Biochemist: The target is a FeoA domain protein from the Terrabacteria group. Its sequence: MPLSMVSEGSEVEVARITGKTETRKHLENLGFVQGAKVKVLSEVNGDLIVVVKGVRVAIGKDMANKIMI

The starting antibody Fv: VH: EVQLVESGPALVKPTQTLTLTCSFSGFSLSDDNFGLSWIRQPPGKALEWLALILEFDGDEYITYSSSLKTRLTISKDTSKSQVVLTMTNMDPVDTATYYCARLLHDEDRFAVAFDLWGRGTLVTVSS VL: QPVLTQPPSASGTPGQRVTISCSGSSSNIGSSKVSWYQQVPGTAPKLLIYGNSYRASGVPDRFSGSKSATSASLAISGLQSEDEADYYCAAQDSTNPLSWVFGGGTKLTVL

Predicted structure:
Amino acid sequence: MPLSMVSEGSEVEVARITGKTETRKHLENLGFVQGAKVKVLSEVNGDLIVVVKGVRVAIGKDMANKIMI
Amino acid sequence: EVQLVESGPALVKPTQTLTLTCSFSGFSLSDDNFGLSWIRQPPGKALEWLALILEFDGDEYITYSSSLKTRLTISKDTSKSQVVLTMTNMDPVDTATYYCARLLHDEDRFAVAFDLWGRGTLVTVSS
Amino acid sequence: QPVLTQPPSASGTPGQRVTISCSGSSSNIGSSKVSWYQQVPGTAPKLLIYGNSYRASGVPDRFSGSKSATSASLAISGLQSEDEADYYCAAQDSTNPLSWVFGGGTKLTVL
């Protein structure tokens, strides 16, 4: 399932990243790699706020839909 | 026009397996924003969620109620626009109206909800 | 036993404002968005509110929702006789992604 459907406050593990090569590389550079733990904190201004590799990252719906759990 | 219609037996004997079909039209389960769920309601009692099936990015996802997981199987038949629920070992306490409901994923709001419900089908389990 | 706790009944007179509470835990309301459903007796439930506070299409402005910590509230202002129904809250459970829990329901009577 995509990260965009995950409940706030959950900690989940990345199964795979989808989308075009540029998008995948961008998400991987932010720390979204297979096996990475992601904690969903909240939603602000249409972005999902998450913690990955100890860093808070804001991601939009298009990117959240590319992160499979 | 978007529609959900439940069908199945009105009467089931204890220990038998219940098979319910939800026939839907006006949308596709291949659409990443839609899923389909079964929810039941015993007469005069609260709603109880049973199962969900959805497809996202070509992958199928299925989730069951933890308390009923061993008795439930949900599947889809995309060629017939149908979702089927099977519930084994029926008991009089399982007497309820069984609803088919569409899950909507509002991706702009990061929210999911059951935005469309069928009329339900009453299943009575009696000896 | 329903996972989410609602008062079993509520009442009001036409024109009044009524609130219905929904109490949960950190694993459901505390970590997911709440939706509310109206069920007129003898009919299927109908979505009223989702994402804590967004009205579904066709739902009048007098219905509103809010969430604070592990609790949610449905408010109905300008109460009308057709609002007499059962009301259910629902949320996902964070221990099982895409699983759902409902409240026990509140029977609203319009006097």

Where is the site?

Structural biologist: It spans the target's N-terminal M1 to G9, R16, the region around E43, and K61 to M68. Binder residues carry HC or LC, numbered sequentially along each chain; unmarked residues are the target's. All structures and binding outcomes here are computed, not measured.

Biochemist: The first step is HC E107→P in CDR-H3, where glutamate hydrogen-bonds to N65. What happens?

Structural biologist: Predicted binding is about the same. Proline only grazes K61 and N65, so that bond seems dispensable. The starting design remains the current lead.

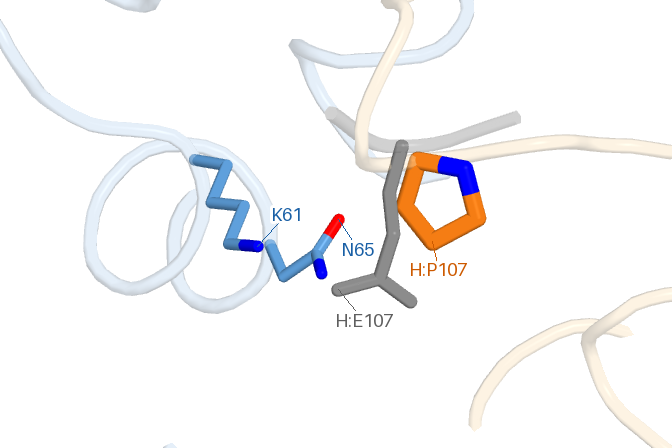
HC E107→P beside K61 and N65, with the old side chain gray, the new one orange and target residues blue. Throughout, dashed lines are the polar contacts of just the one model drawn; only those that persist from model to model count as bonds in the text.

Biochemist: And LC P97→R in CDR-L3? Proline rests against M1.

Structural biologist: That is predicted to bind more tightly and becomes the current lead. Arginine keeps M1, reaches I69 and hydrogen-bonds to its backbone, so length and a polar tip probably help.

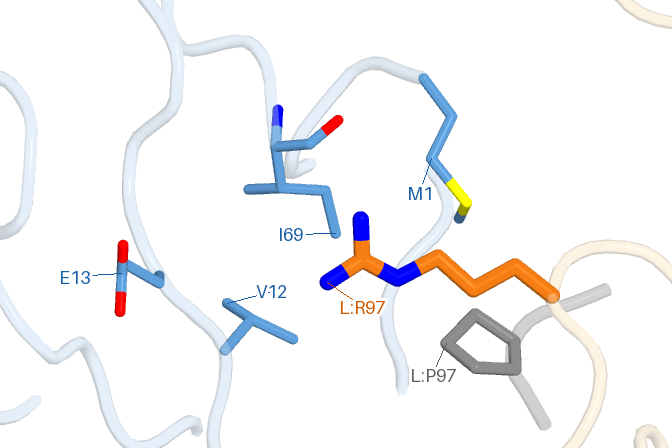
LC P97→R with M1, V12, E13 and I69.

Biochemist: What about HC F110→G + LC R97→P? The CDR-H3 phenylalanine lies against S4, E43, G46, D47, L48 and K61; the arginine holds M1 and I69.

Structural biologist: Predicted binding is far weaker, with no reliable placement, so both are dropped. The starting design tolerates that proline, which points to the missing ring.

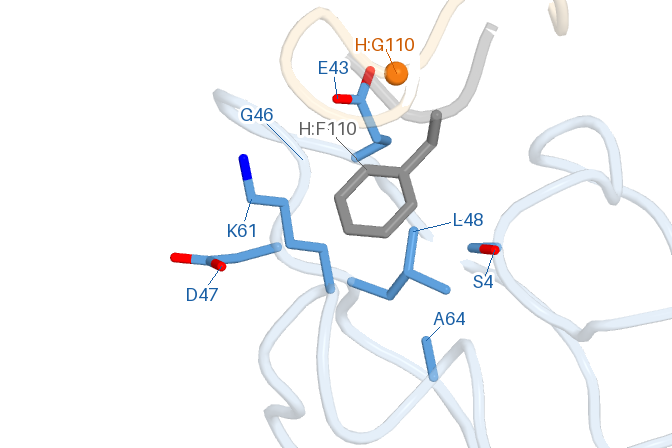
HC F110→G with S4, E43, G46, D47, L48 and K61.

Biochemist: Next is HC L54→V + LC L98→M. The first leucine, in CDR-H2, brushes M5; the second, in CDR-L3, contacts M1.

Structural biologist: The pair is computed to be unfavorable and is discarded. Valine still brushes M5, and methionine touches both M1 and M5, so the contacts don't explain it.

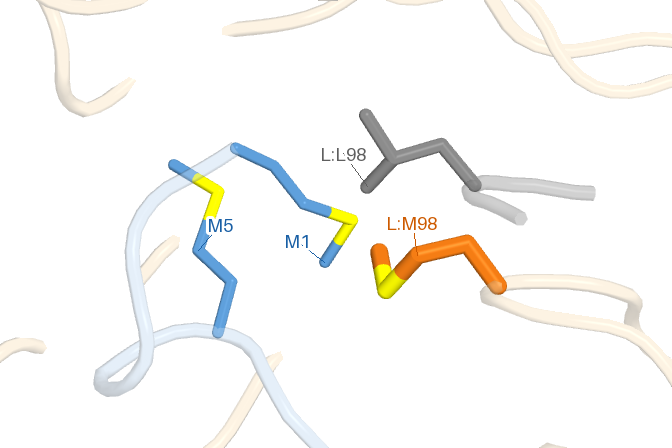
LC L98→M with M1 and M5.

Biochemist: LC S32 in CDR-L1 skims S7 and E8. How does LC S32→D fare?

Structural biologist: Predicted affinity is essentially unchanged, so serine stays. Aspartate hydrogen-bonds to S7, but LC R97 no longer lies against I69, perhaps offsetting that.

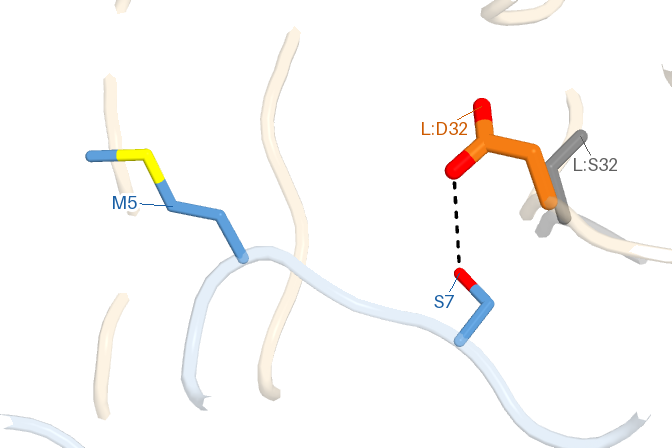
LC S32→D with M5 and S7.

Biochemist: And HC F110→M, replacing the ring between S4, K61 and the E43 to L48 stretch?

Structural biologist: It is predicted to bind more weakly and isn't kept. Methionine misses D47, while HC H105 loses S4 and HC E107 loses K61. With these neighbors, the ring may steady the loop.

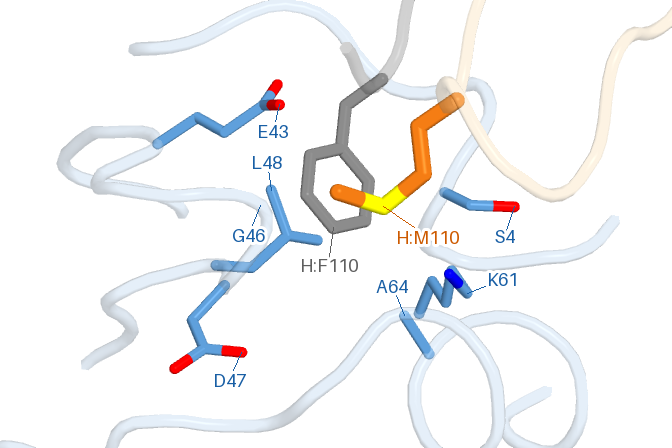
HC F110→M with S4, E43, G46, D47, L48 and K61.

Biochemist: HC F56 in CDR-H2 sits against P2, M5, N65 and M68. What does HC F56→Y do?

Structural biologist: Predicted binding holds level, and the current lead stands. Tyrosine preserves the hydrophobic contacts and hydrogen-bonds to N65, while LC S31 shifts from S10 to E8. The hydroxyl seems merely tolerated.

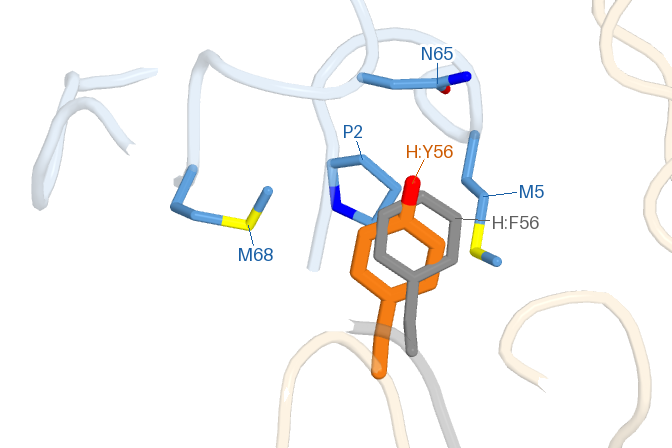
HC F56→Y with P2, M5, N65 and M68.

Biochemist: Then HC F56→H + LC R97→P, replacing that same ring and the arginine on M1 and I69?

Structural biologist: Predicted affinity is lower, so neither stays. Histidine keeps P2 and M68 but loses M5 and N65, and proline makes no lasting contact. Losing arginine could suffice, leaving histidine's share uncertain.

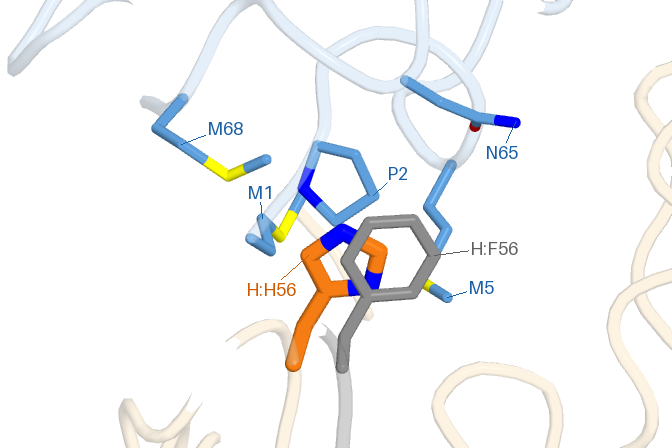
HC F56→H with M1, P2, M5, N65 and M68.

Biochemist: What of HC F110→I + LC R97→K, at the ring near E43 and the arginine near I69?

Structural biologist: The variant is predicted to bind far worse, has no dependable position and is set aside. Branched isoleucine may fit poorly, or lysine may not replace arginine's hydrogen bonding; their effects can't be separated.

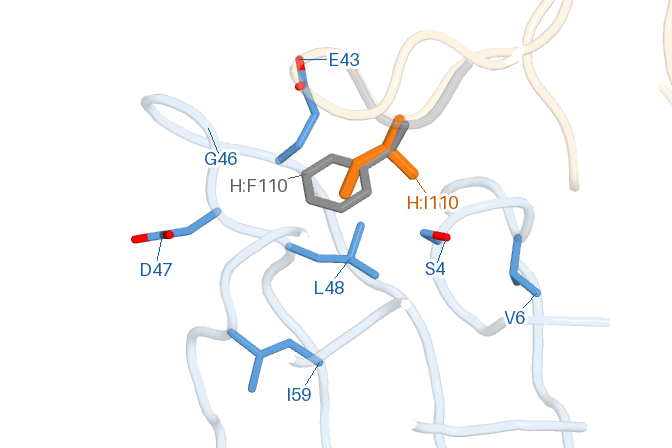
HC F110→I overlaid on the earlier design's pose, with S4, E43, G46, D47 and L48.

Biochemist: Now HC H105→F + HC V112→F, both in CDR-H3. Histidine touches S4 and M5 and hydrogen-bonds to the S4 backbone; valine hardly reaches M5.

Structural biologist: Predicted binding is much stronger, making this the current lead. Both rings contact M5, HC F105 retains S4, and HC L54 now meets M5 too. Burying that methionine probably outweighs the lost hydrogen bond and LC R97's lost packing against I69, though neither substitution is isolated.

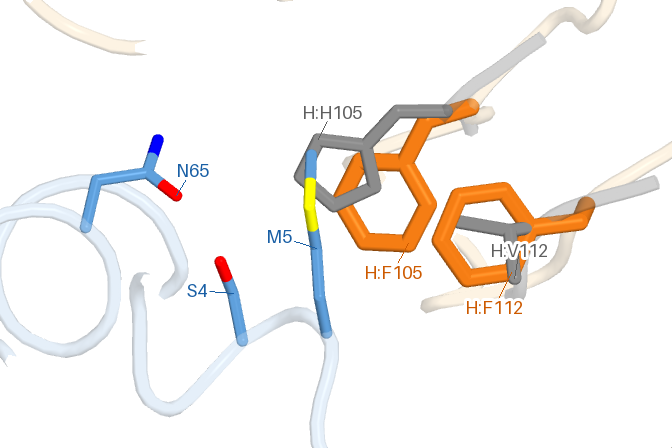
HC H105→F + HC V112→F with S4, M5 and N65.

Biochemist: How about HC F56→L, where the ring still covers P2, M5, N65 and M68?

Structural biologist: That is computed to be strongly unfavorable, so phenylalanine stays. Leucine reaches only P2 and M5, and HC E107 loses its bond to N65. This patch seems to need a broad aromatic face.

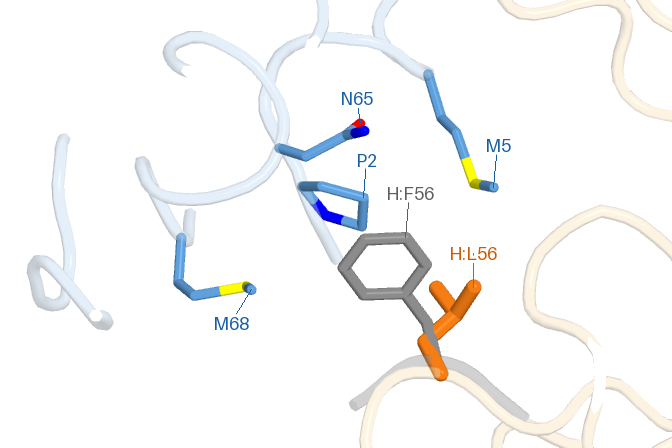
HC F56→L with P2, M5, N65 and M68.

Biochemist: And HC F56→Y + HC E107→P + HC F110→M? The first ring covers P2, M5, N65 and M68, glutamate touches K61 and bonds to N65, and the other ring spans S4, E43 to L48, and K61.

Structural biologist: Together they are predicted to bind better and give the new current lead. Tyrosine keeps P2, M5 and M68, proline's backbone hydrogen-bonds to N65, and methionine touches S4, E43 and K61, though HC D108 loses its salt bridge to K61. None helped singly in earlier designs, and the contacts don't explain the gain; the remodelled CDR-H3 may accommodate them differently.

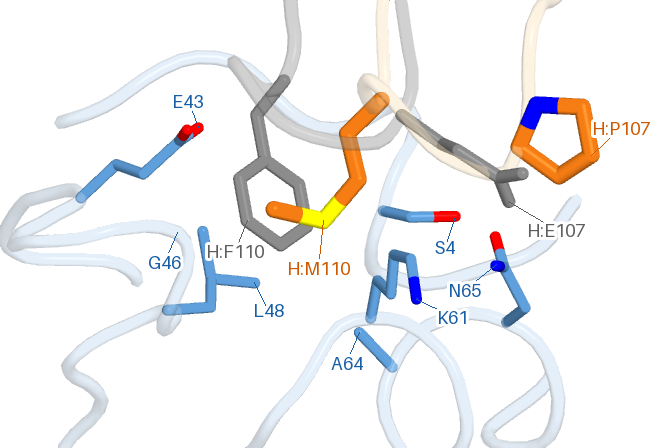
HC F110→M + HC E107→P with S4, E43, K61 and N65.

Biochemist: Next, HC D108→S + HC M110→G + HC F112→V. Aspartate touches K61, methionine S4, E43 and K61, and phenylalanine M5.

Structural biologist: Predicted affinity is far lower, and the current lead is unchanged. No trustworthy complex emerges. All three side chains shrink, probably stripping CDR-H3 of contact surface.

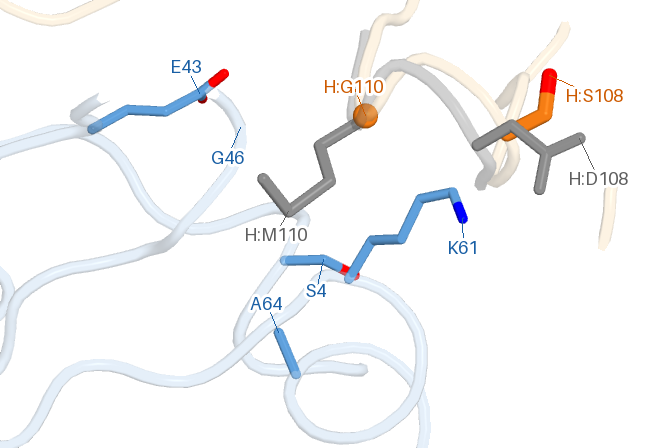
HC M110→G + HC D108→S overlaid on the earlier design's pose, with S4, E43 and K61.

Biochemist: What about HC F112→Y + LC S31→N + LC L98→P? Phenylalanine contacts M5, serine rests on E8 with a backbone-to-backbone hydrogen bond, and leucine touches M1.

Structural biologist: This is predicted to bind much more weakly and isn't carried forward. Its placement is uncertain. A hydroxyl beside M5 or a proline distorting CDR-L3 could be responsible, but no substitution can be singled out.

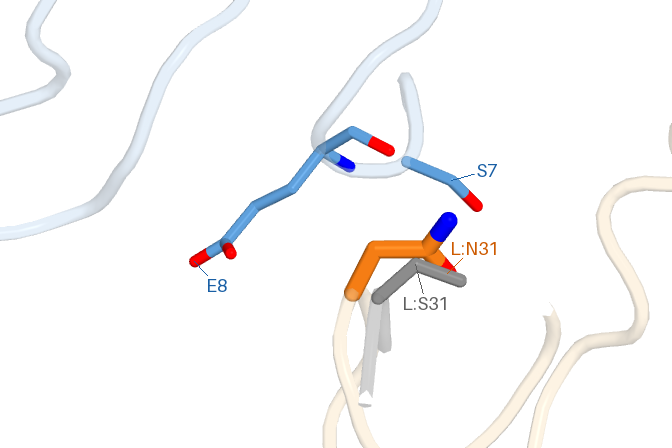
LC S31→N overlaid on the earlier design's pose, with S7 and E8.

Biochemist: And LC Q92→W in CDR-L3, where glutamine just grazes M5 and S7?

Structural biologist: Predicted binding is far weaker, so glutamine stays. Tryptophan contacts M1, but HC P107 loses its bond to N65. The bulky ring may nudge the target out of place.

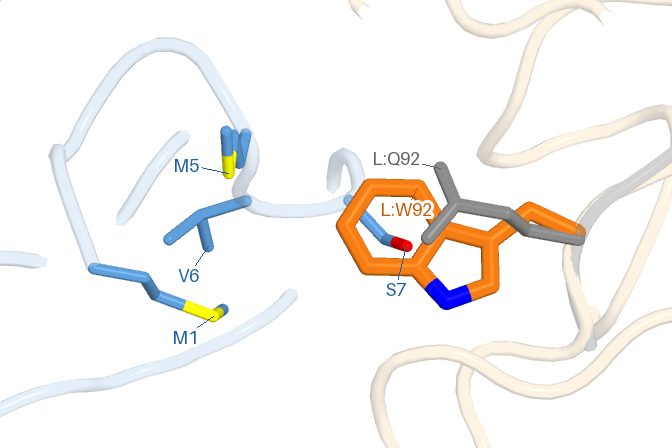
LC Q92→W with M1, M5, V6 and S7.

Biochemist: Which design is best overall?

Structural biologist: The one with HC F56→Y + HC H105→F + HC E107→P + HC F110→M + HC V112→F + LC P97→R. It is predicted to bind far more tightly than the start, with a confidently modelled interface.

Its sequence: VH: EVQLVESGPALVKPTQTLTLTCSFSGFSLSDDNFGLSWIRQPPGKALEWLALILEYDGDEYITYSSSLKTRLTISKDTSKSQVVLTMTNMDPVDTATYYCARLLFDPDRMAFAFDLWGRGTLVTVSS VL: QPVLTQPPSASGTPGQRVTISCSGSSSNIGSSKVSWYQQVPGTAPKLLIYGNSYRASGVPDRFSGSKSATSASLAISGLQSEDEADYYCAAQDSTNRLSWVFGGGTKLTVL

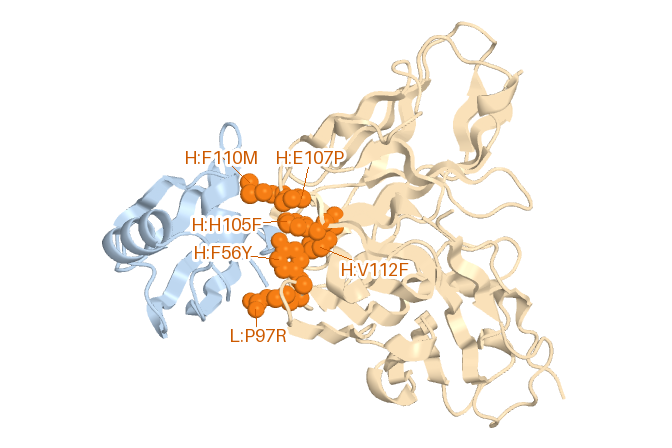
The final complex, with the target pale blue, the binder pale orange and side chains differing from the start as orange spheres.

Biochemist: So what does this target want?

Structural biologist: The predictions favor hydrophobic cover for its N-terminal methionines. M5 is enclosed by HC L54, HC F105, HC F112 and a phenylalanine or tyrosine at HC 56, which also reaches P2 and M68. M1 meets HC Y61, LC L98 and LC R97, where arginine beats proline. HC 110 needs a substantial side chain against S4, E43 and K61: phenylalanine, or methionine in the remodelled loop.

Polar contacts line the rim: HC D57 and HC D59 with R16, LC K33 with E43, LC S31 with E8, and HC P107 with N65. Extra side-chain hydrogen bonds to S7 or N65 bring no predicted gain by themselves. The predictions argue against leucine at HC 56, tryptophan at LC 92, and combinations that put glycine or isoleucine at HC 110.